Reviewing substitutions in a minibinder against a Rhodobacterales JAB domain protein

The target, a JAB domain-containing protein from Rhodobacterales: MIIRYSIGKSGQVLVLEQNVVDHFANWRQSDPKMPESGGQLFGVVEGQCVKLMRATGPRVSDRRGRFFFIADRFAERREISALHMSGLHYLGDWHTHPQAVPAPSGTDISSMADLFVRSKHDLNAFLMVIVGTAGFPKGLHVSLHEANAWSALNVERET

The starting minibinder, 86 residues long: NDEDRNDRDYELYIWIEGEEPELQPGLTLREVLRRARRIARRRRARLNVVVLRRGSRRAQYYFISRRGNVSREAYGYDEDDEEEEQ

Structure prediction before any mutation:
């Protein structure tokens, strides 16, 4: 299944490719005793289309619990470098919540804003995906994050 | 305050590149950063100090260079030139 989101009013579209949707489904935190999963999002920007083509993580080296996810930042930096050599750019982060329909926490929002401001990049915003336990797209939260603002994206309706 | 020594408020880790994170119980952030700087210099190793506030899902990261320089961790940084030239 490919899932599409509208980006603002510009006519831009975010496309979650099949393997990315499968990756999210595979890592659902479907039992609240399971550890949180998370990782990085990679893809390309081609005109009016942002294609999310790769989701990474979790890694064996990550430290994970029911209510936290501490990524191995050196492993993350290596992923960014390696995938850049394959023509894929870092676009944002993903993680799981044990709720059916997920919503961002205050710390999710502040962490993404901090990451956006402190990172060296040419993007207008970073993507955040939160994976809940309900079937998709209902079980996905997708948002864009800047230094001082963020907005949730809406699923694009098929015509 | 980050210098508060209440262990129930924070978990602090030293995470040397390529190794396992090591919990630093009973220390303040200032003490852990000081220790991390010494380890980085002694071992000539890069590391993170990881701060996980209790109840938070997200950690904050400090980067410690091989020379013991401290900065807030970020992506997309040019990682080539933390080393001193010969």
């Amino acid at each position: 299944m490919i899932i599409r989101y509208s980006i603002g009013k510009s006519g831009q579209v975010l496309v979650l490719e099949q393997n990315v949707v499968d990756h999210f489904a595979n890592w659902r935190q479907s039992d609240p005793k399971m550890p949180e999963s998370g990782g990085q999002l990679f893809g390309v920007v081609e005109g009016q289309c942002v294609k999310l083509m790769r989701a990474t993580g979790p890694r064996v080296s990550d430290r994970r619990g029911r209510f936290f996810f501490i990524a191995d930042r050196f492993a993350e930096r290596r992923e960014i470098s390696a995938l850049h050599m394959s023509g894929l750019h870092y676009l944002g982060d993903w993680h799981t919540h044990p709720q059916a329909v997920p919503a961002p926490s205050g710390t999710d929002i502040s962490s993404m804003a901090d990451l956006f401001v402190r990172s060296k990049h040419d993007l207008n915003a970073f993507l955040m995906v939160i994976v809940g336990t309900a079937g998709f797209p209902k079980g996905l939260h997708v948002s864009l994050h800047e230094a001082n603002a963020w907005s949730a994206l809406n699923v694009e309706r098929e015509t | 305050n980050d210098e508060d020594r209440n262990d129930r408020d924070y978990e602090l880790y030293i995470w040397i590149e390529g190794e396992e994170p090591e919990l630093q119980p009973g220390l303040t952030l200032r003490e852990v950063l000081r220790r991390a700087r010494r380890i980085a210099r002694r071992r000539r190793a890069r590391l993170n100090v990881v701060v996980l506030r209790r109840g938070s899902r997200r950690a904050q990261y400090y980067f410690i260079s091989r020379r013991g320089n401290v900065s807030r961790e970020a992506y997309g940084y040019d990682e080539d030139d933390e080393e001193e030239e010969q």

The site includes a target strand carrying Phe68 and Ile70, a short loop at Ala71 and Asp72, and a helix presenting Arg73, Phe74, Arg77 and Arg78. The binder lays its strands across this stretch. One binder loop extends Arg57 and Arg58 toward the target's Glu36, while another, bearing Arg72 and Tyr75, meets the target segment from Asp114 to Lys120.

Every structure and binding outcome here comes from computational prediction, and none is measured. Each candidate is made from the parent, the best design up to that point, and compared with it.

The predicted binding outlook for N48D is neutral. Binder Asn48, on the second strand, rests against the target's Phe74, and the similarly sized aspartate does the same. Its negative charge finds no salt bridge despite the arginines on that helix, and small gains and losses elsewhere seem to cancel. The parent stays.

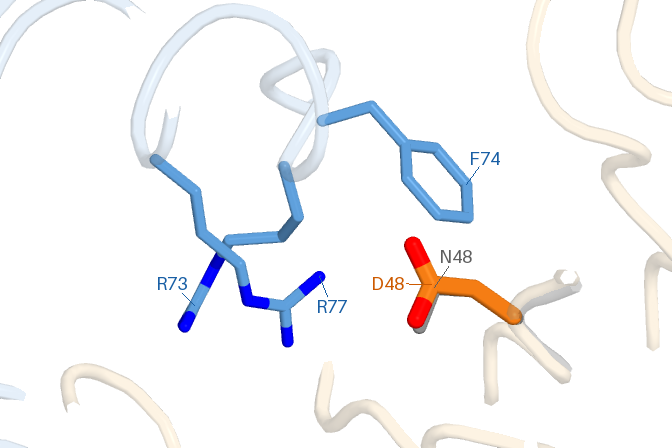
N48D beside target Arg73, Phe74 and Arg77, with the old side chain gray, the new one orange and target residues blue. Only one of the repeated predictions is pictured each time, with dashes for its possible hydrogen bonds; some don't hold up in repeat predictions, and the text doesn't count them.

Against the parent, R57W is predicted to be far weaker. Binder Arg57 forms a salt bridge with the target's Glu36, lies against His97 and hydrogen bonds with the backbone at Phe69 and Thr96. The candidate has no reliable modelled placement, so its contacts cannot be read. A rigid, uncharged indole is probably a poor stand-in for a flexible cation in this polar spot.

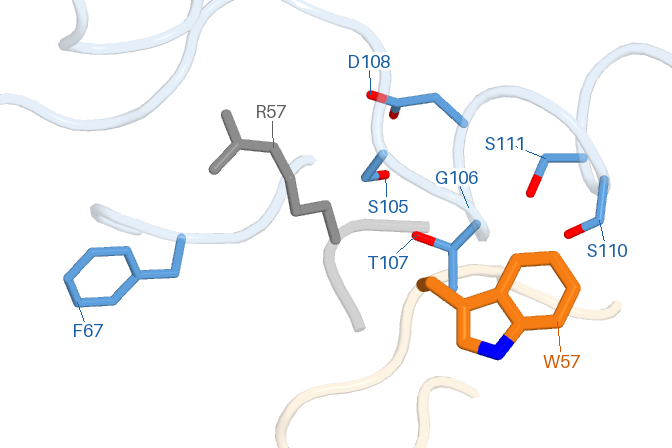
R57W laid onto the parent's pose, with target Phe67, Ser105, Thr107, Asp108 and Ser111 among the residues drawn.

With E17S in place, the binder is expected to fall far short of the parent. Glu17, in a binder loop, touches the target's Phe74 and pairs with Arg78. Serine has neither the charge nor the length to do the same, which may be why the prediction settles on no dependable complex.

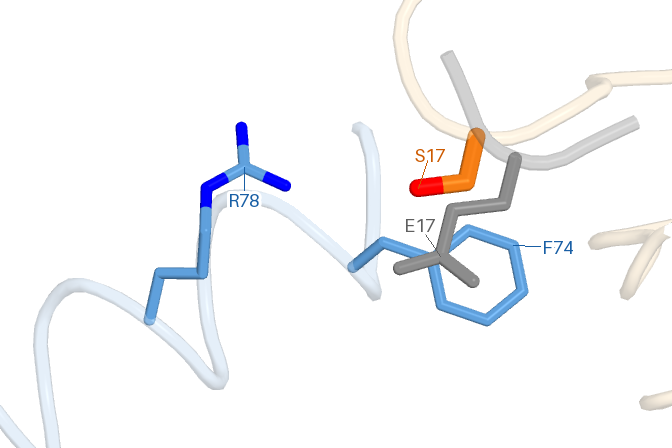
E17S with target Phe74 and Arg78.

The R72M candidate is modelled as binding much more loosely, and its position on the target is uncertain. Binder Arg72 makes a salt bridge with the target's Asp114 and lies along Arg118 despite their like charges. Methionine keeps much of the length and removes the repulsion, so the result suggests that the guanidinium group is worth more than it costs.

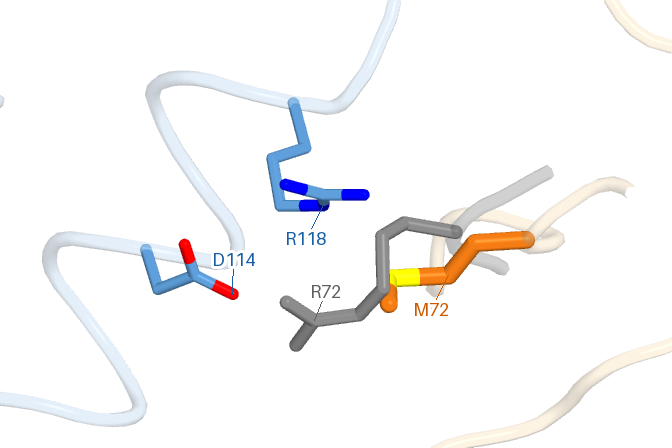
R72M with target Asp114 and Arg118.

Introduced into the parent, Y61F is a large predicted setback. Tyr61, on the binder's third strand, sits against the target's Ile70 and Arg73 and hydrogen bonds to the backbone of Ala71. Phenylalanine lacks only the hydroxyl, yet the candidate cannot be placed with confidence. That hydrogen bond plausibly holds the strand in position.

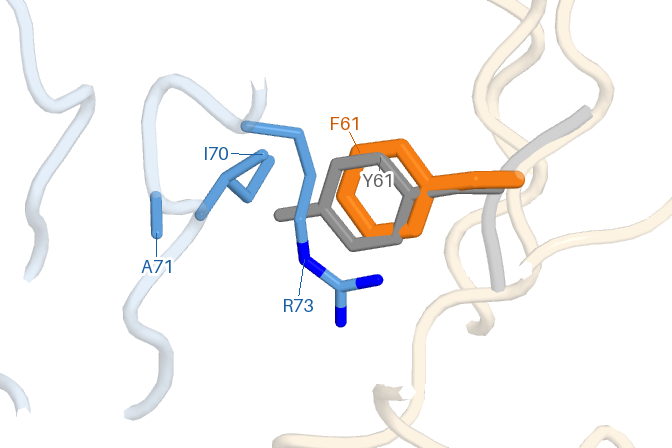
Y61F laid onto the parent's pose, with target Ile70, Ala71 and Arg73.

For E17Y, the computed outlook is strongly negative. Tyrosine could in principle stack with the target's Phe74, but no trustworthy arrangement emerges. A small and a large neutral side chain have now both fared badly here, pointing to the salt bridge with target Arg78 as the likely requirement.

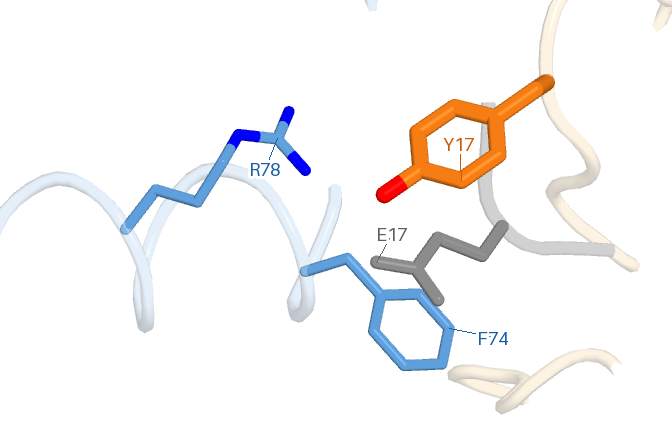
E17Y laid onto the parent's pose, with target Phe74 and Arg78.

V50F comes out far weaker than the parent in the prediction, with no well-defined binding mode. Val50, on the binder's second strand, only grazes the target's Ile70, so lost contact explains little. A phenyl ring may crowd the interface or disturb the binder's own sheet.

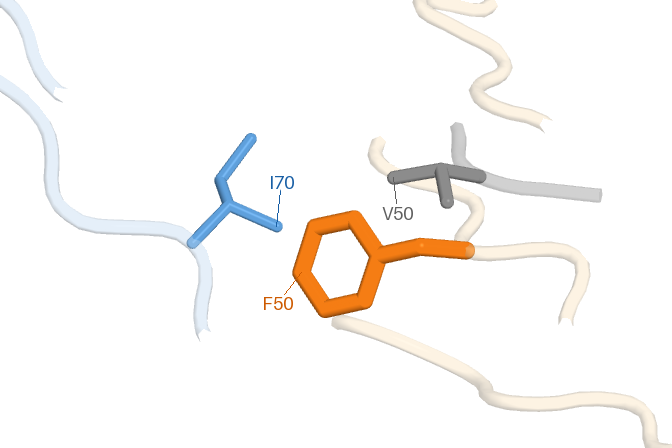
V50F with target Ile70.

With A74L, the modelled binder underperforms the parent. Binder Ala74 brushes the target's Arg77, Arg118 and Ser119, whereas leucine reaches Leu115. The hydrophobic gain comes with losses elsewhere, as binder Trp15 leaves target Ser61, Phe63 trades Phe74 for Arg73, and Tyr75 stops resting on Glu76. The extra bulk seems to shift the binder out of its best fit.

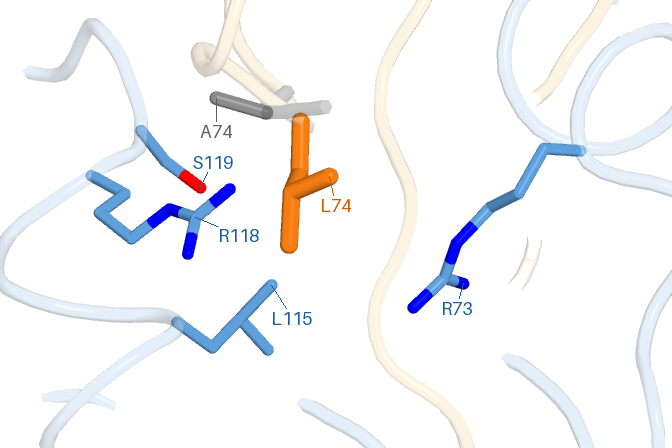
A74L with target Arg73, Leu115, Arg118 and Ser119.

The G76H candidate is predicted to bind about as well as the parent. Gly76, in a binder loop, scarcely meets the target's Lys120, and histidine adds a side chain that leans on it. There is apparently room here but little to gain, and the starting design remains the parent.

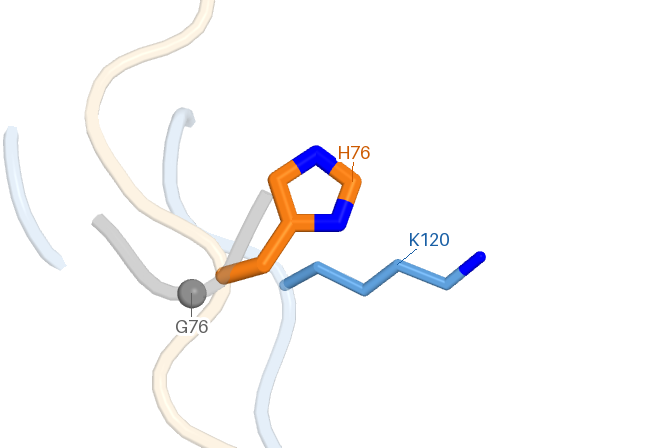
G76H with target Lys120.

N48Q is a predicted improvement for binding. Glutamine keeps the contact that binder Asn48 makes with the target's Phe74 and adds hydrogen bonds to Asp72 and the backbone of Arg73. Since neither asparagine nor aspartate makes these bonds, the extra methylene probably supplies the necessary reach. Nearby packing rearranges too, with binder Trp15 gaining target Arg63, while binder Leu52 and Tyr61 lose Phe68 and Ile70 respectively. This candidate becomes the parent.

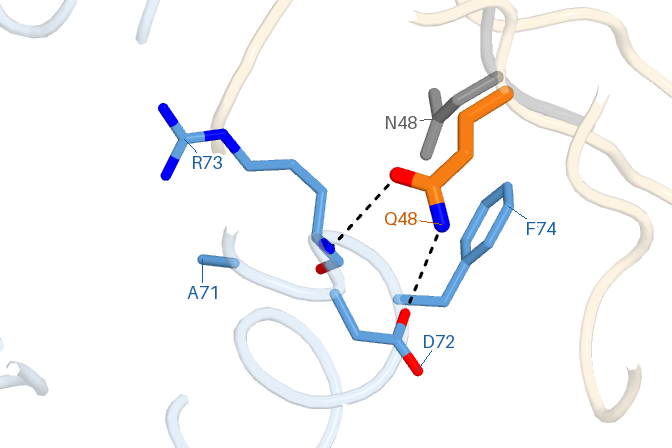
N48Q with target Ala71, Asp72, Arg73 and Phe74.

The predicted outlook for W15Q is negative. Trp15, on the binder's first strand, covers the target's Ser61, Arg63, Ala71 and Asp72, while glutamine makes only glancing contact with Ala71 and Phe74. Binder Gln48 also exchanges its bond to target Asp72 for one to the Ala71 backbone, and binder Arg57 loses its backbone bond to Phe69. The broad indole appears to steady the interface beyond its own patch, and it is retained.

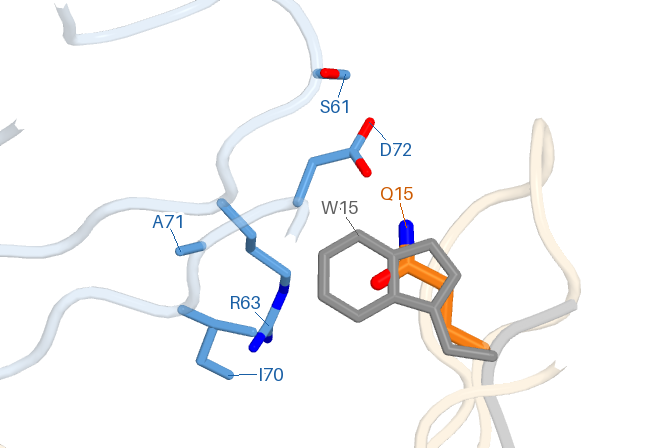
W15Q with target Ser61, Arg63, Ile70, Ala71 and Asp72.

Compared with the parent, L52R is computed to be stronger. Leu52, on the binder's second strand, by now has only a slight touch on the target's Ile70. Arginine extends to Phe68, although binder Arg57 loses contact with Phe67. No new salt bridge appears, so the benefit may come from laying a long, cationic side chain against an aromatic ring. L52R joins N48Q in the parent.

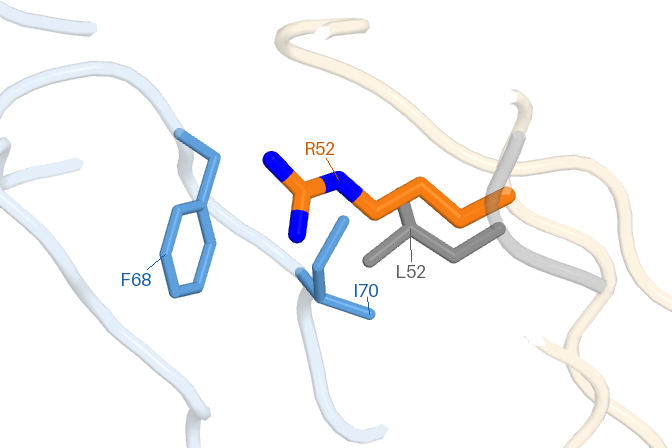
L52R with target Phe68 and Ile70.

With R72S in place, the binder is expected to underperform the parent. In this parent, binder Arg72 still lies along the target's Arg118 but shows no salt bridge to Asp114. Serine removes the like-charge pairing and hydrogen bonds to Arg118, yet gives up the packing. Taken with the methionine result, this suggests that arginine's combination of length and a flat polar tip matters, though the contacts do not fully explain the preference.

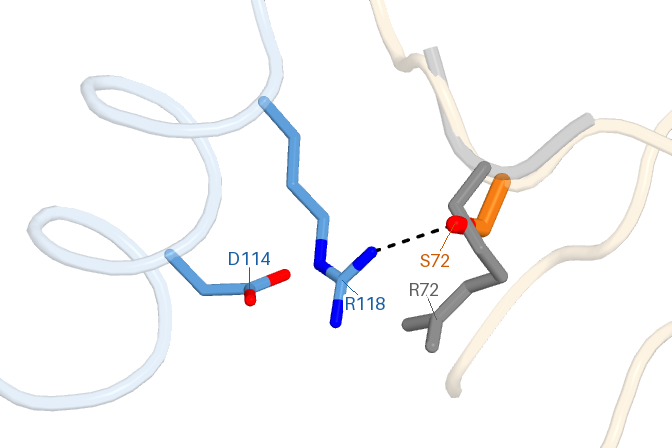
R72S with target Asp114 and Arg118.

The F63M candidate is modelled as binding more tightly. On the binder's third strand, phenylalanine and methionine both touch the target's Arg73, Phe74 and Arg77, and the only other change is a lost hydrogen bond from binder Tyr75 to target Arg73. The contacts therefore do not explain the gain, though a flexible side chain may follow the helix surface more closely. F63M is carried forward.

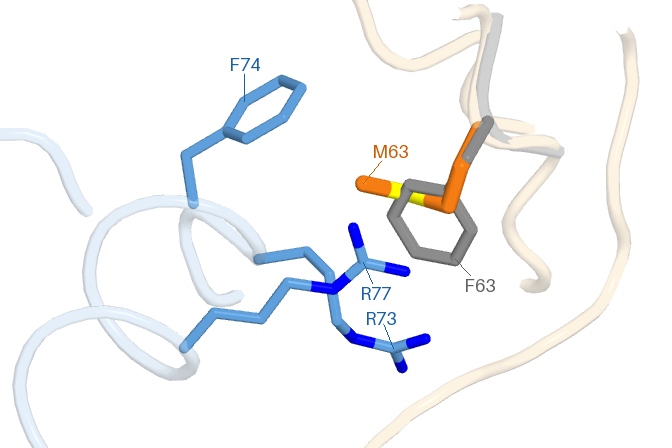
F63M with target Arg73, Phe74 and Arg77.

Introduced into this parent, W15Y is a predicted setback. Binder Trp15 spans the target's Arg63, Ala71 and Asp72, and tyrosine keeps only Arg63. Binder Tyr13 picks up packing and a hydrogen bond with that arginine, but binder Glu20 loses its salt bridge to it. As with glutamine, the smaller side chain seems unable to cover the whole patch, and the parent stays.

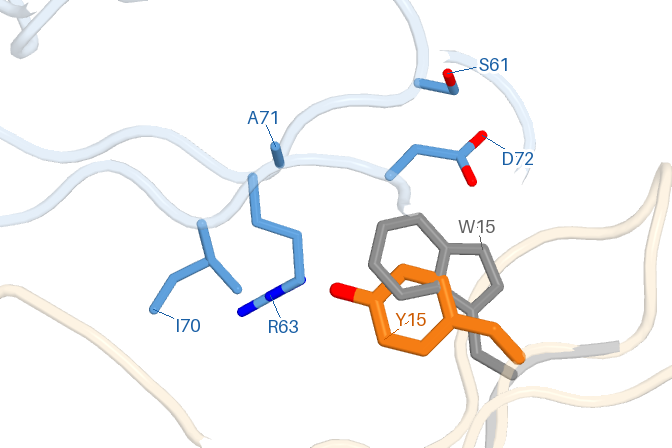
W15Y with target Ser61, Arg63, Ile70, Ala71 and Asp72.

The best design overall carries N48Q, L52R and F63M. It is predicted to bind far better than the starting design, with a confidently modelled interface.

Its sequence: NDEDRNDRDYELYIWIEGEEPELQPGLTLREVLRRARRIARRRRARLQVVVRRRGSRRAQYYMISRRGNVSREAYGYDEDDEEEEQ

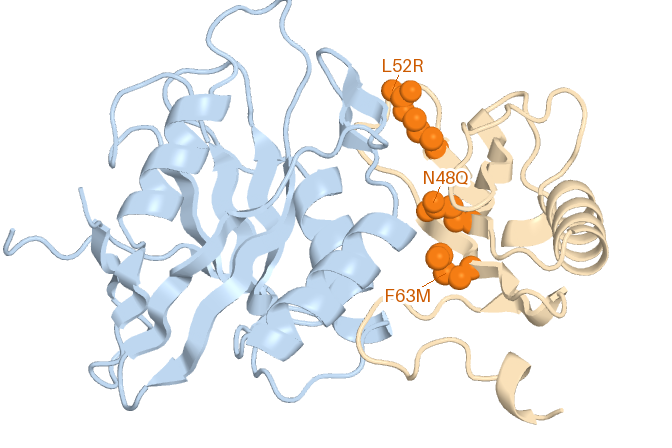
The whole final complex, with the target pale blue, the binder pale orange and side chains that differ from the start shown as orange spheres.

Around the target's Ala71 to Phe74, the predictions favor a binder with tryptophan at 15 for broad coverage, glutamine at 48 for hydrogen bonding reach, tyrosine at 61 for its hydroxyl and methionine at 63 against the helix. They favor glutamate at 17 opposite target Arg78, and arginines at 52, 57 and 72 facing target Phe68, Glu36 and Arg118 respectively. Binder Arg58, paired with target Glu36 and Asp108, and binder Tyr75, set among Arg73, Glu76, Ile80, Tyr90 and Leu115, also make extensive contact, although neither is tested by substitution.

The predictions disfavor neutral replacements at binder positions 17, 57 and 72, removing the hydroxyl at 61, shrinking the side chain at 15, and adding hydrophobic bulk at 50 or 74. Position 76 tolerates histidine without a clear benefit. Overall, they favor preserving the charged and hydrogen bonded anchors and refining the binder's strands with long, flexible side chains.